Antibody Fv variants against a cold-shock protein

The target was a cold-shock protein from Alphaproteobacteria.

Target sequence: MRQTGTVKFFNNEKGFGFIAPDDGSNDVFVHVSALERSGMSSLVEGARVTFDTEPDKRGKGPKAVDLQPAK

Starting Fv, numbered sequentially along each chain: VH: QVQLVQSGAEVKKPGASVKVSCKASGYTFTSYEIHWVRQAPGQGLEWIGYILPKYNYAYYNQKFKNRVTMTRDTSTSTAYMELSRLRSEDTAVYYCARDLDGLGGYFEAMGIWGQGTTLTVSS VL: DIQMTQSPSSLSASVGDRVTITCKASQSVNRRGYDRLNWYQQKPGKAPKLLIYAASTLQSGVPSRFSGSGSGTDFTLTISPVQAEDFATYYCQQGVYESSTFGAGTKLELK

Co-folded model of the target and the binder:
């Protein structure tokens, strides 16, 4: 299910961050590779995004994919 | 004085699990990453993964993904690494290490290391 | 993953020598203007110790006889002059994003 959220944290130098979903569910991990595949180069704390989640084969929990700016 | 103190040596049989602890002191535990690295006898260093204590989120070397779990307890400033379905080639010294400059920093360098935990897996 | 090829696997030197150790990455470790390449020293029975990060930046407390150079894929650790306490194993490590890979190590032995 597609979600909307706010970028809680993103470190461009280390290539990861977290998105806080609007529905109050757990923060979702985002890796820089997902930004690149979504045509984005970076995220800024406080930015609004829409995204899907999927299992992360290398991560402990789900990751964000298909990110788009939210208006 | 930043310090990482690990749990003591372990002897296990093949098929068992081990859980190694890493107690942090002298810094804000949730502001930094904790990496896990192992070294088999006479061999080099092998990265296992890291945990982000603030988020309880871990990222693993794909080689270990199906057998490793990293957790932490922020109330005791302690990180844990559990390795399951042990085999003799898991015999190694296991280190925890803190990254150099933390979640707001620039580099994935390991500036502070625990003393190591020796694991022996033998039948 | 980025593979790290370290050479030589071992070498012998005398106190006072100049020693170079190389590390080659399978792809560039430069990201956002920094070479994400680190060097560690390890003595037997001890944890590794960070010497150099970002290819050439000396960690606090590390003697200036250690230096790092290189960029992109090709990196060098230089020890000049070698001291008695420098006989150890040296590892390079790439730290691109949240992934990490070590070289196989170079053992520096007293000739």

All structures and binding outcomes described here were computed, not measured.

The first candidate put phenylalanine in place of both heavy Tyr106 and light Arg36, and the modelled interaction became much weaker. The tyrosine had rested against target Glu13, while the arginine had formed a salt bridge with that glutamate and a hydrogen bond to its backbone. Phenylalanine can make neither polar contact, a plausible cost, but the complex could not be modelled reliably and neither mutation was tested alone.

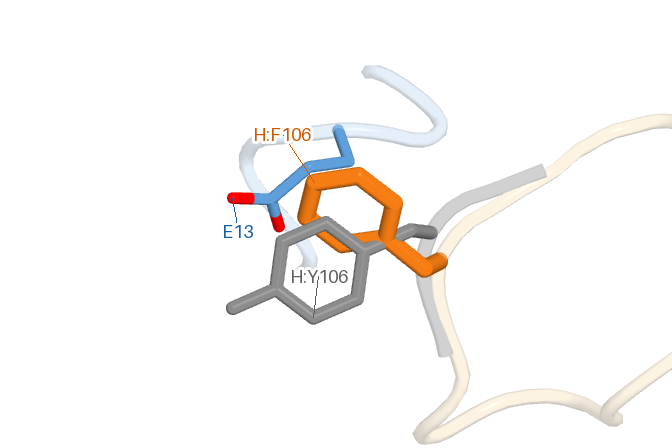
Phenylalanine in place of heavy Tyr106 near target Glu13, with the old side chain gray, the new one orange and the target blue. Dashes in these pictures mark polar contacts in a single prediction; the text follows the consensus of the predictions, so the two can differ.

Leucine in place of heavy Tyr57, with arginine in place of heavy Gly105, also weakened the predicted interaction greatly. The tyrosine had lain against target Phe18, Phe29, Gly59 and Gly61, hydrogen bonding to Asp56 and the Gly61 backbone. The heavy Gly105 backbone had bonded to target Asn11. No dependable structure emerged, so losing the ring and crowding the glycine site both remained possible causes.

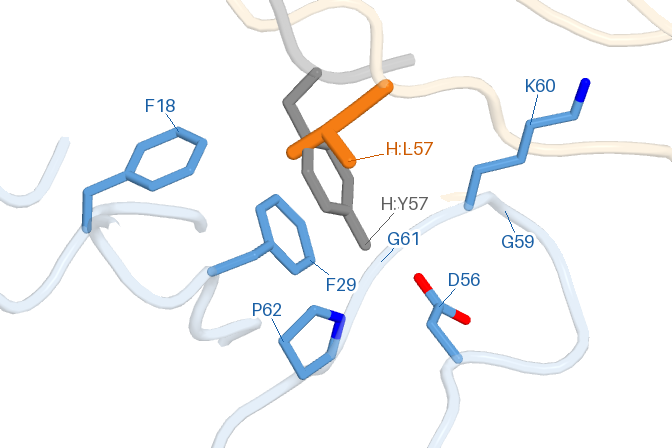
Leucine in place of heavy Tyr57, with target Phe18, Phe29, Asp56 and Gly59 to Pro62.

With arginine in place of heavy Tyr55 and phenylalanine in place of light Tyr34, the modelled interaction was far weaker. Heavy Tyr55 had covered target Phe9 and Phe18, whereas light Tyr34 had only grazed target Glu13. A charged group probably suited the aromatic patch poorly, although the binder's placement was uncertain and the two effects could not be separated.

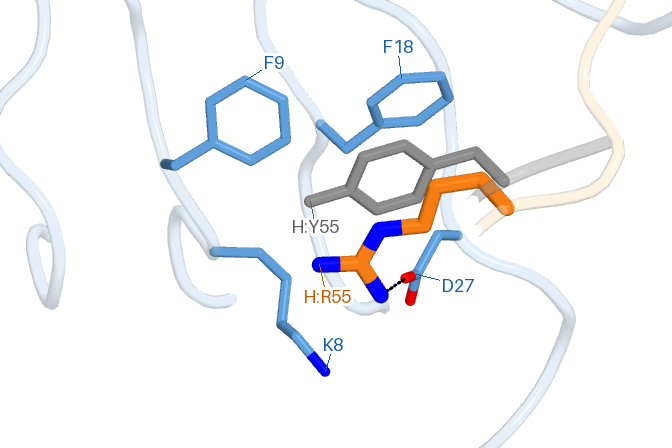
Arginine in place of heavy Tyr55, with target Lys8, Phe9, Phe18 and Asp27.

The next candidate combined proline in place of heavy Leu103 with glycine in place of light Glu98, and the computed interaction weakened. The leucine had contacted target Phe9 and Phe16 and bonded through its backbone to Asn11; the glutamate had touched and hydrogen bonded to target His31. Proline restricts the backbone and glycine removes the side chain, so either could have mattered, but there was no trustworthy model to consult.

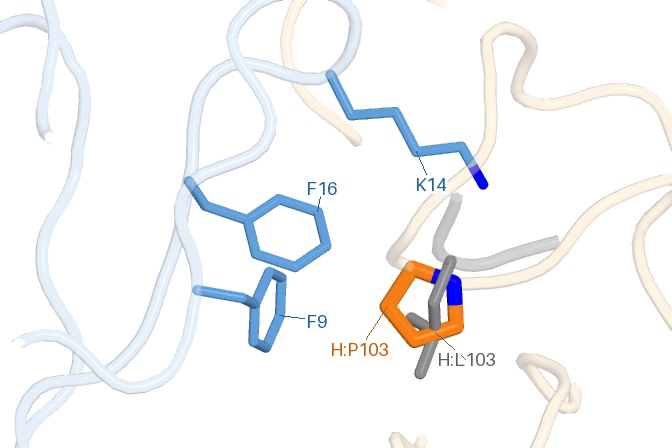
Proline in place of heavy Leu103, with target Phe9, Lys14 and Phe16.

Lysine in place of heavy Glu33 made the modelled interaction much weaker. The glutamate had formed a salt bridge with target Lys14. The new arrangement could not be predicted with confidence, but reversing the charge presumably exchanged attraction for repulsion. The starting design remained the baseline.

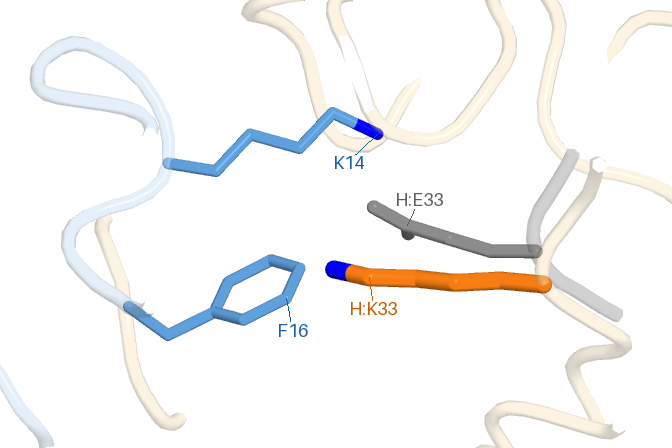
Lysine in place of heavy Glu33, with target Lys14 and Phe16.

Arginine in place of heavy Gly104, together with asparagine in place of heavy Glu108, strengthened the modelled interaction. Where the glycine had merely brushed target Asn11, the arginine lay against target Phe9 and formed a salt bridge with Glu45. Heavy position 108 touched target Lys14 both before and after. Elsewhere, light Arg31 gained hydrogen bonds to target Asn12 and Glu13, while heavy Tyr59 left target Phe29 and light Tyr97 left target Lys14 and Gly15. The long, charged arginine offered a likely explanation, though only the pair was tested. Both mutations entered the baseline.

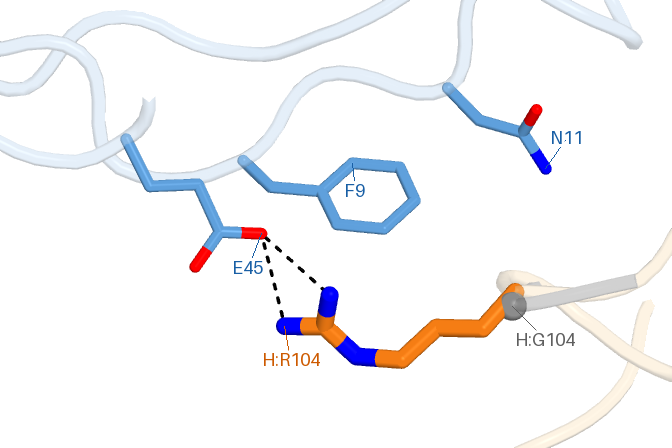
Arginine in place of heavy Gly104, with target Phe9, Asn11 and Glu45.

Leucine in place of light Arg32 left the predicted interaction essentially unchanged. It preserved the arginine's contact with target Asn12 and Glu13 but gave up the salt bridge to Glu13. That charge pair therefore seemed dispensable, perhaps because light Arg36 also served the same glutamate. The baseline kept its arginine.

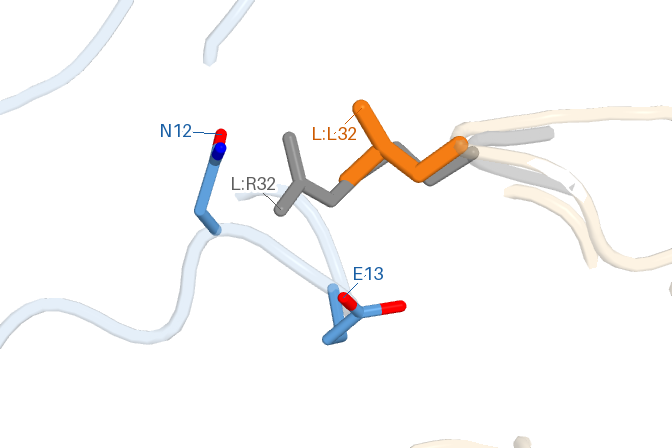
Leucine in place of light Arg32, with target Asn12 and Glu13.

A candidate with methionine in place of heavy Leu103 and tyrosine in place of light Arg36 had a far weaker modelled interaction. Methionine retained the contacts with target Asn11 and Phe16 but lost Phe9. Tyrosine scarcely reached target Glu13, forfeiting the arginine's salt bridge and hydrogen bond. Heavy Tyr57 also loosened against target Gly61. Poorer hydrophobic fit, lost charge pairing or both could have been responsible.

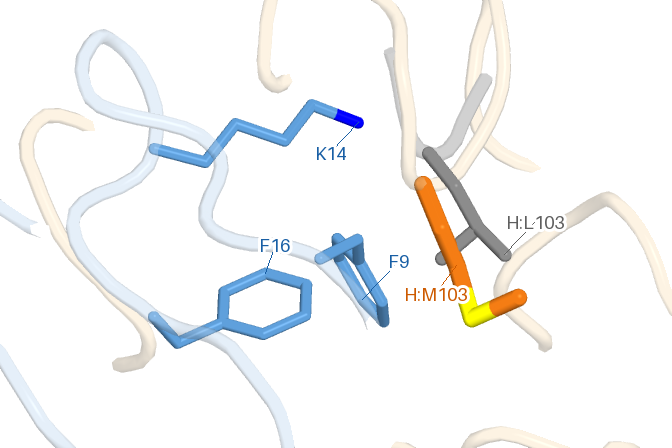
Methionine in place of heavy Leu103, with target Phe9, Lys14 and Phe16.

When glutamate was put in place of heavy Tyr59, the computed interaction got weaker. The tyrosine had leaned on target Arg58 and Gly59; the glutamate instead formed salt bridges with target Lys60 and Lys63. However, heavy Asn56 and Ala58 lost their hydrogen bonds to target Lys60, including a pairing between backbones. The new charge pairs apparently did not compensate for a disturbed fit along this loop.

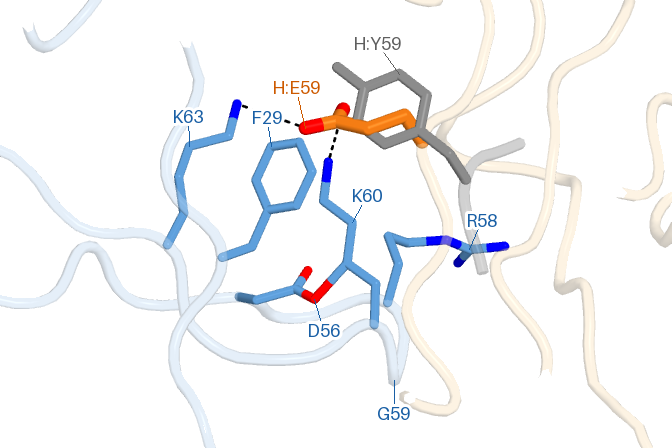
Glutamate in place of heavy Tyr59, with target residues including Arg58, Gly59, Lys60 and Lys63.

Phenylalanine in place of light Arg32 weakened the modelled interaction sharply. The ring stayed against target Asn12 but no longer engaged Glu13. Farther away, heavy Asp101 lost its salt bridge to target Lys14, and heavy Leu103 came off target Phe9. Since leucine had been tolerated here, the rigid ring's shape was a likelier cause than the missing charge.

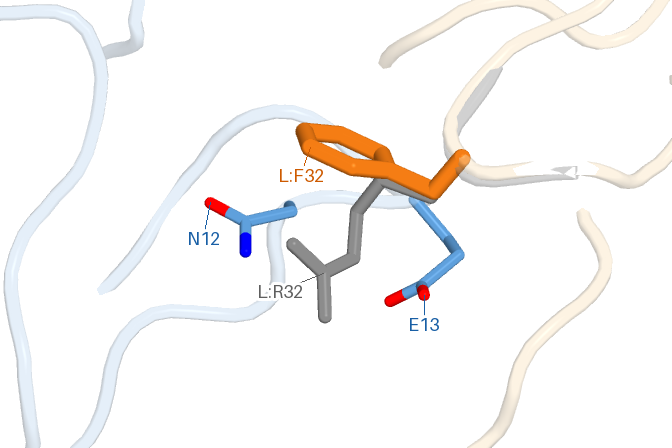
Phenylalanine in place of light Arg32, with target Asn12 and Glu13 and the old binder overlaid on the new pose.

Lysine in place of light Tyr34 gave a stronger modelled interaction. A marginal contact with target Glu13 became a salt bridge, suggesting that a flexible, positive side chain suited this acidic spot. Light Tyr97 also settled against target Glu13, Lys14 and Gly15. The losses included the hydrogen bond from heavy Tyr57 to target Asp56 and the contact between heavy Asn108 and target Lys14. The lysine was carried into the baseline.

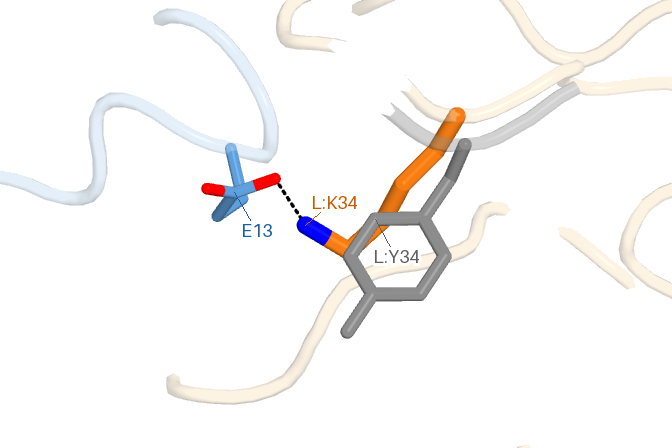
Lysine in place of light Tyr34, with target Glu13.

With isoleucine in place of heavy Tyr57, the predicted interaction became much weaker. The tyrosine had spanned target Phe18, Phe29, Gly59 and Gly61 and bonded to the Gly61 backbone; isoleucine reached only Phe18. Neighbouring heavy Asn56 and Ala58 also lost their hold on target Lys60. Consistent with the earlier candidate carrying leucine here, a shorter aliphatic group seemed unable to link the aromatic patch to the loop.

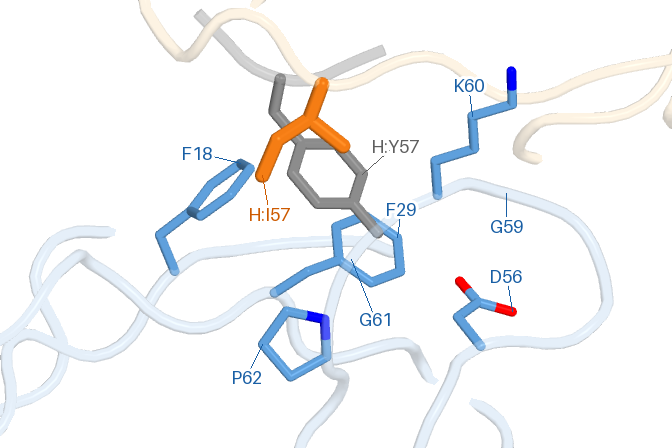
Isoleucine in place of heavy Tyr57, with target Phe18, Phe29, Asp56 and Gly59 to Pro62.

Putting lysine in place of light Tyr97 greatly weakened the computed interaction. The ring had fitted against target Glu13, Lys14, Gly15 and Val32, whereas the lysine only skimmed target Glu36. Heavy Tyr57 and Tyr59 also lost contact with target Gly59. This site probably needed a broad, uncharged surface, which may have helped orient the whole Fv.

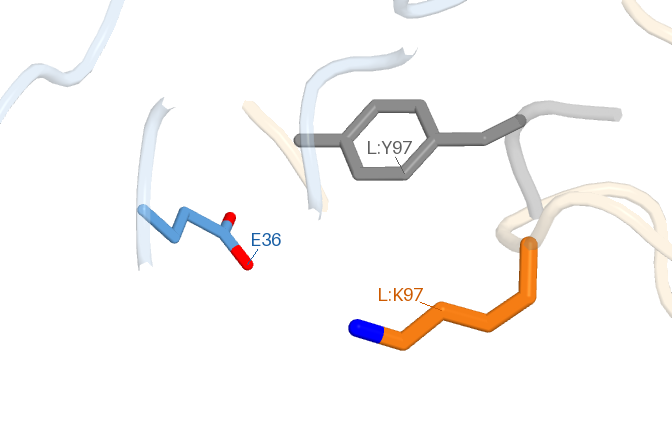
Lysine in place of light Tyr97, with target Glu36 and the old binder overlaid on the new pose.

Isoleucine in place of heavy Leu52 made the modelled interaction stronger. Both isomers sat against target Phe16 and Phe18, so the direct contacts did not explain the gain. Heavy Tyr57 recovered its hydrogen bond to target Asp56, and the heavy Phe107 backbone gained one to target Lys14, hinting that the different branching adjusted how the binder was seated. This candidate became the baseline.

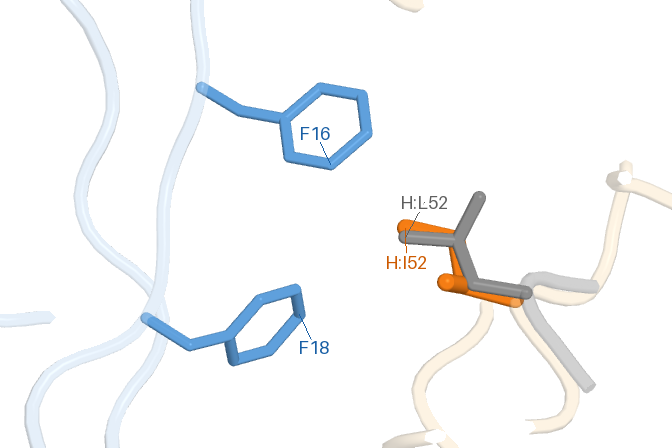
Isoleucine in place of heavy Leu52, with target Phe16 and Phe18.

Glutamine in place of heavy Gly102 produced a far weaker predicted interaction. The backbone hydrogen bond to target Lys14 survived, and heavy Glu33 gained contact with target Lys14 and Phe16. But heavy Asp101 lost its salt bridge to that lysine, heavy Tyr55 left target Lys8, and heavy Tyr60 lost a hydrogen bond to target Arg58. The loop may have depended on glycine's small size or flexibility.

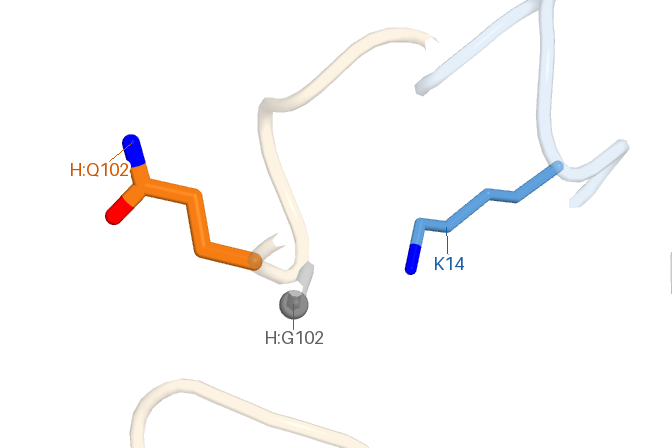
Glutamine in place of heavy Gly102, with target Lys14.

With aspartate in place of heavy Glu33, the modelled interaction was much weaker. The salt bridge to target Lys14 disappeared, leaving only a glancing contact with target Phe16. Aspartate keeps the charge but is one methylene shorter. Taken with the lysine variant, this suggested that the position required both negative charge and sufficient reach.

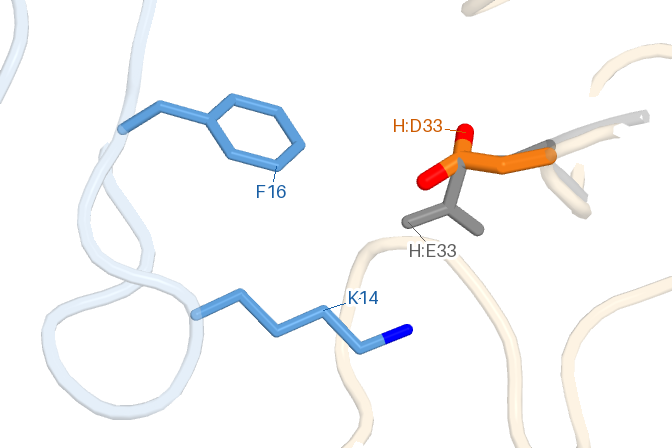
Aspartate in place of heavy Glu33, with target Lys14 and Phe16.

The best design overall carried heavy Ile52, Arg104 and Asn108 and light Lys34, and its modelled interaction was much stronger than that of the start.

Final Fv: VH: QVQLVQSGAEVKKPGASVKVSCKASGYTFTSYEIHWVRQAPGQGLEWIGYIIPKYNYAYYNQKFKNRVTMTRDTSTSTAYMELSRLRSEDTAVYYCARDLDGLRGYFNAMGIWGQGTTLTVSS VL: DIQMTQSPSSLSASVGDRVTITCKASQSVNRRGKDRLNWYQQKPGKAPKLLIYAASTLQSGVPSRFSGSGSGTDFTLTISPVQAEDFATYYCQQGVYESSTFGAGTKLELK

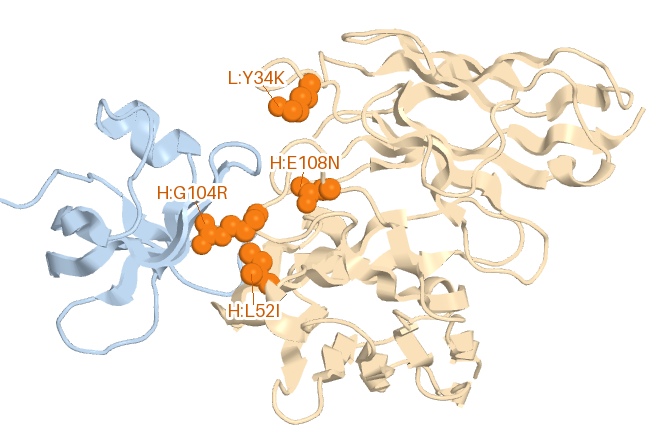
The whole final complex, with the target pale blue, the binder pale orange and side chains that differ from the start as orange spheres.

The predictions favored a binder that matched the adjacent, opposite charges of target Glu13 and Lys14. Light Arg32, Lys34 and Arg36 surrounded the glutamate, although light position 32 also accepted leucine. Heavy Glu33, Asp99 and Asp101 held the lysine, with glycine preferred at heavy 102 and tyrosine at light 97. On the target's phenylalanine patch, the models favored hydrophobic and aromatic groups: heavy Ile52, Tyr55, Tyr57 and Leu103, with heavy Arg104 extending to target Glu45. Heavy Asn56 through Tyr60 secured the target loop from Asp56 to Gly61, partly through backbone hydrogen bonds. The preferences at heavy 55, 103 and 104 and light 36 were less certain, resting on paired mutations.

The predictions argued against shortening or reversing the acid at heavy 33, removing the ring at heavy 57 or light 97, and introducing glutamine at heavy 102 or phenylalanine at light 32. They also disfavored glutamate at heavy 59, where new salt bridges came at the expense of existing hydrogen bonds.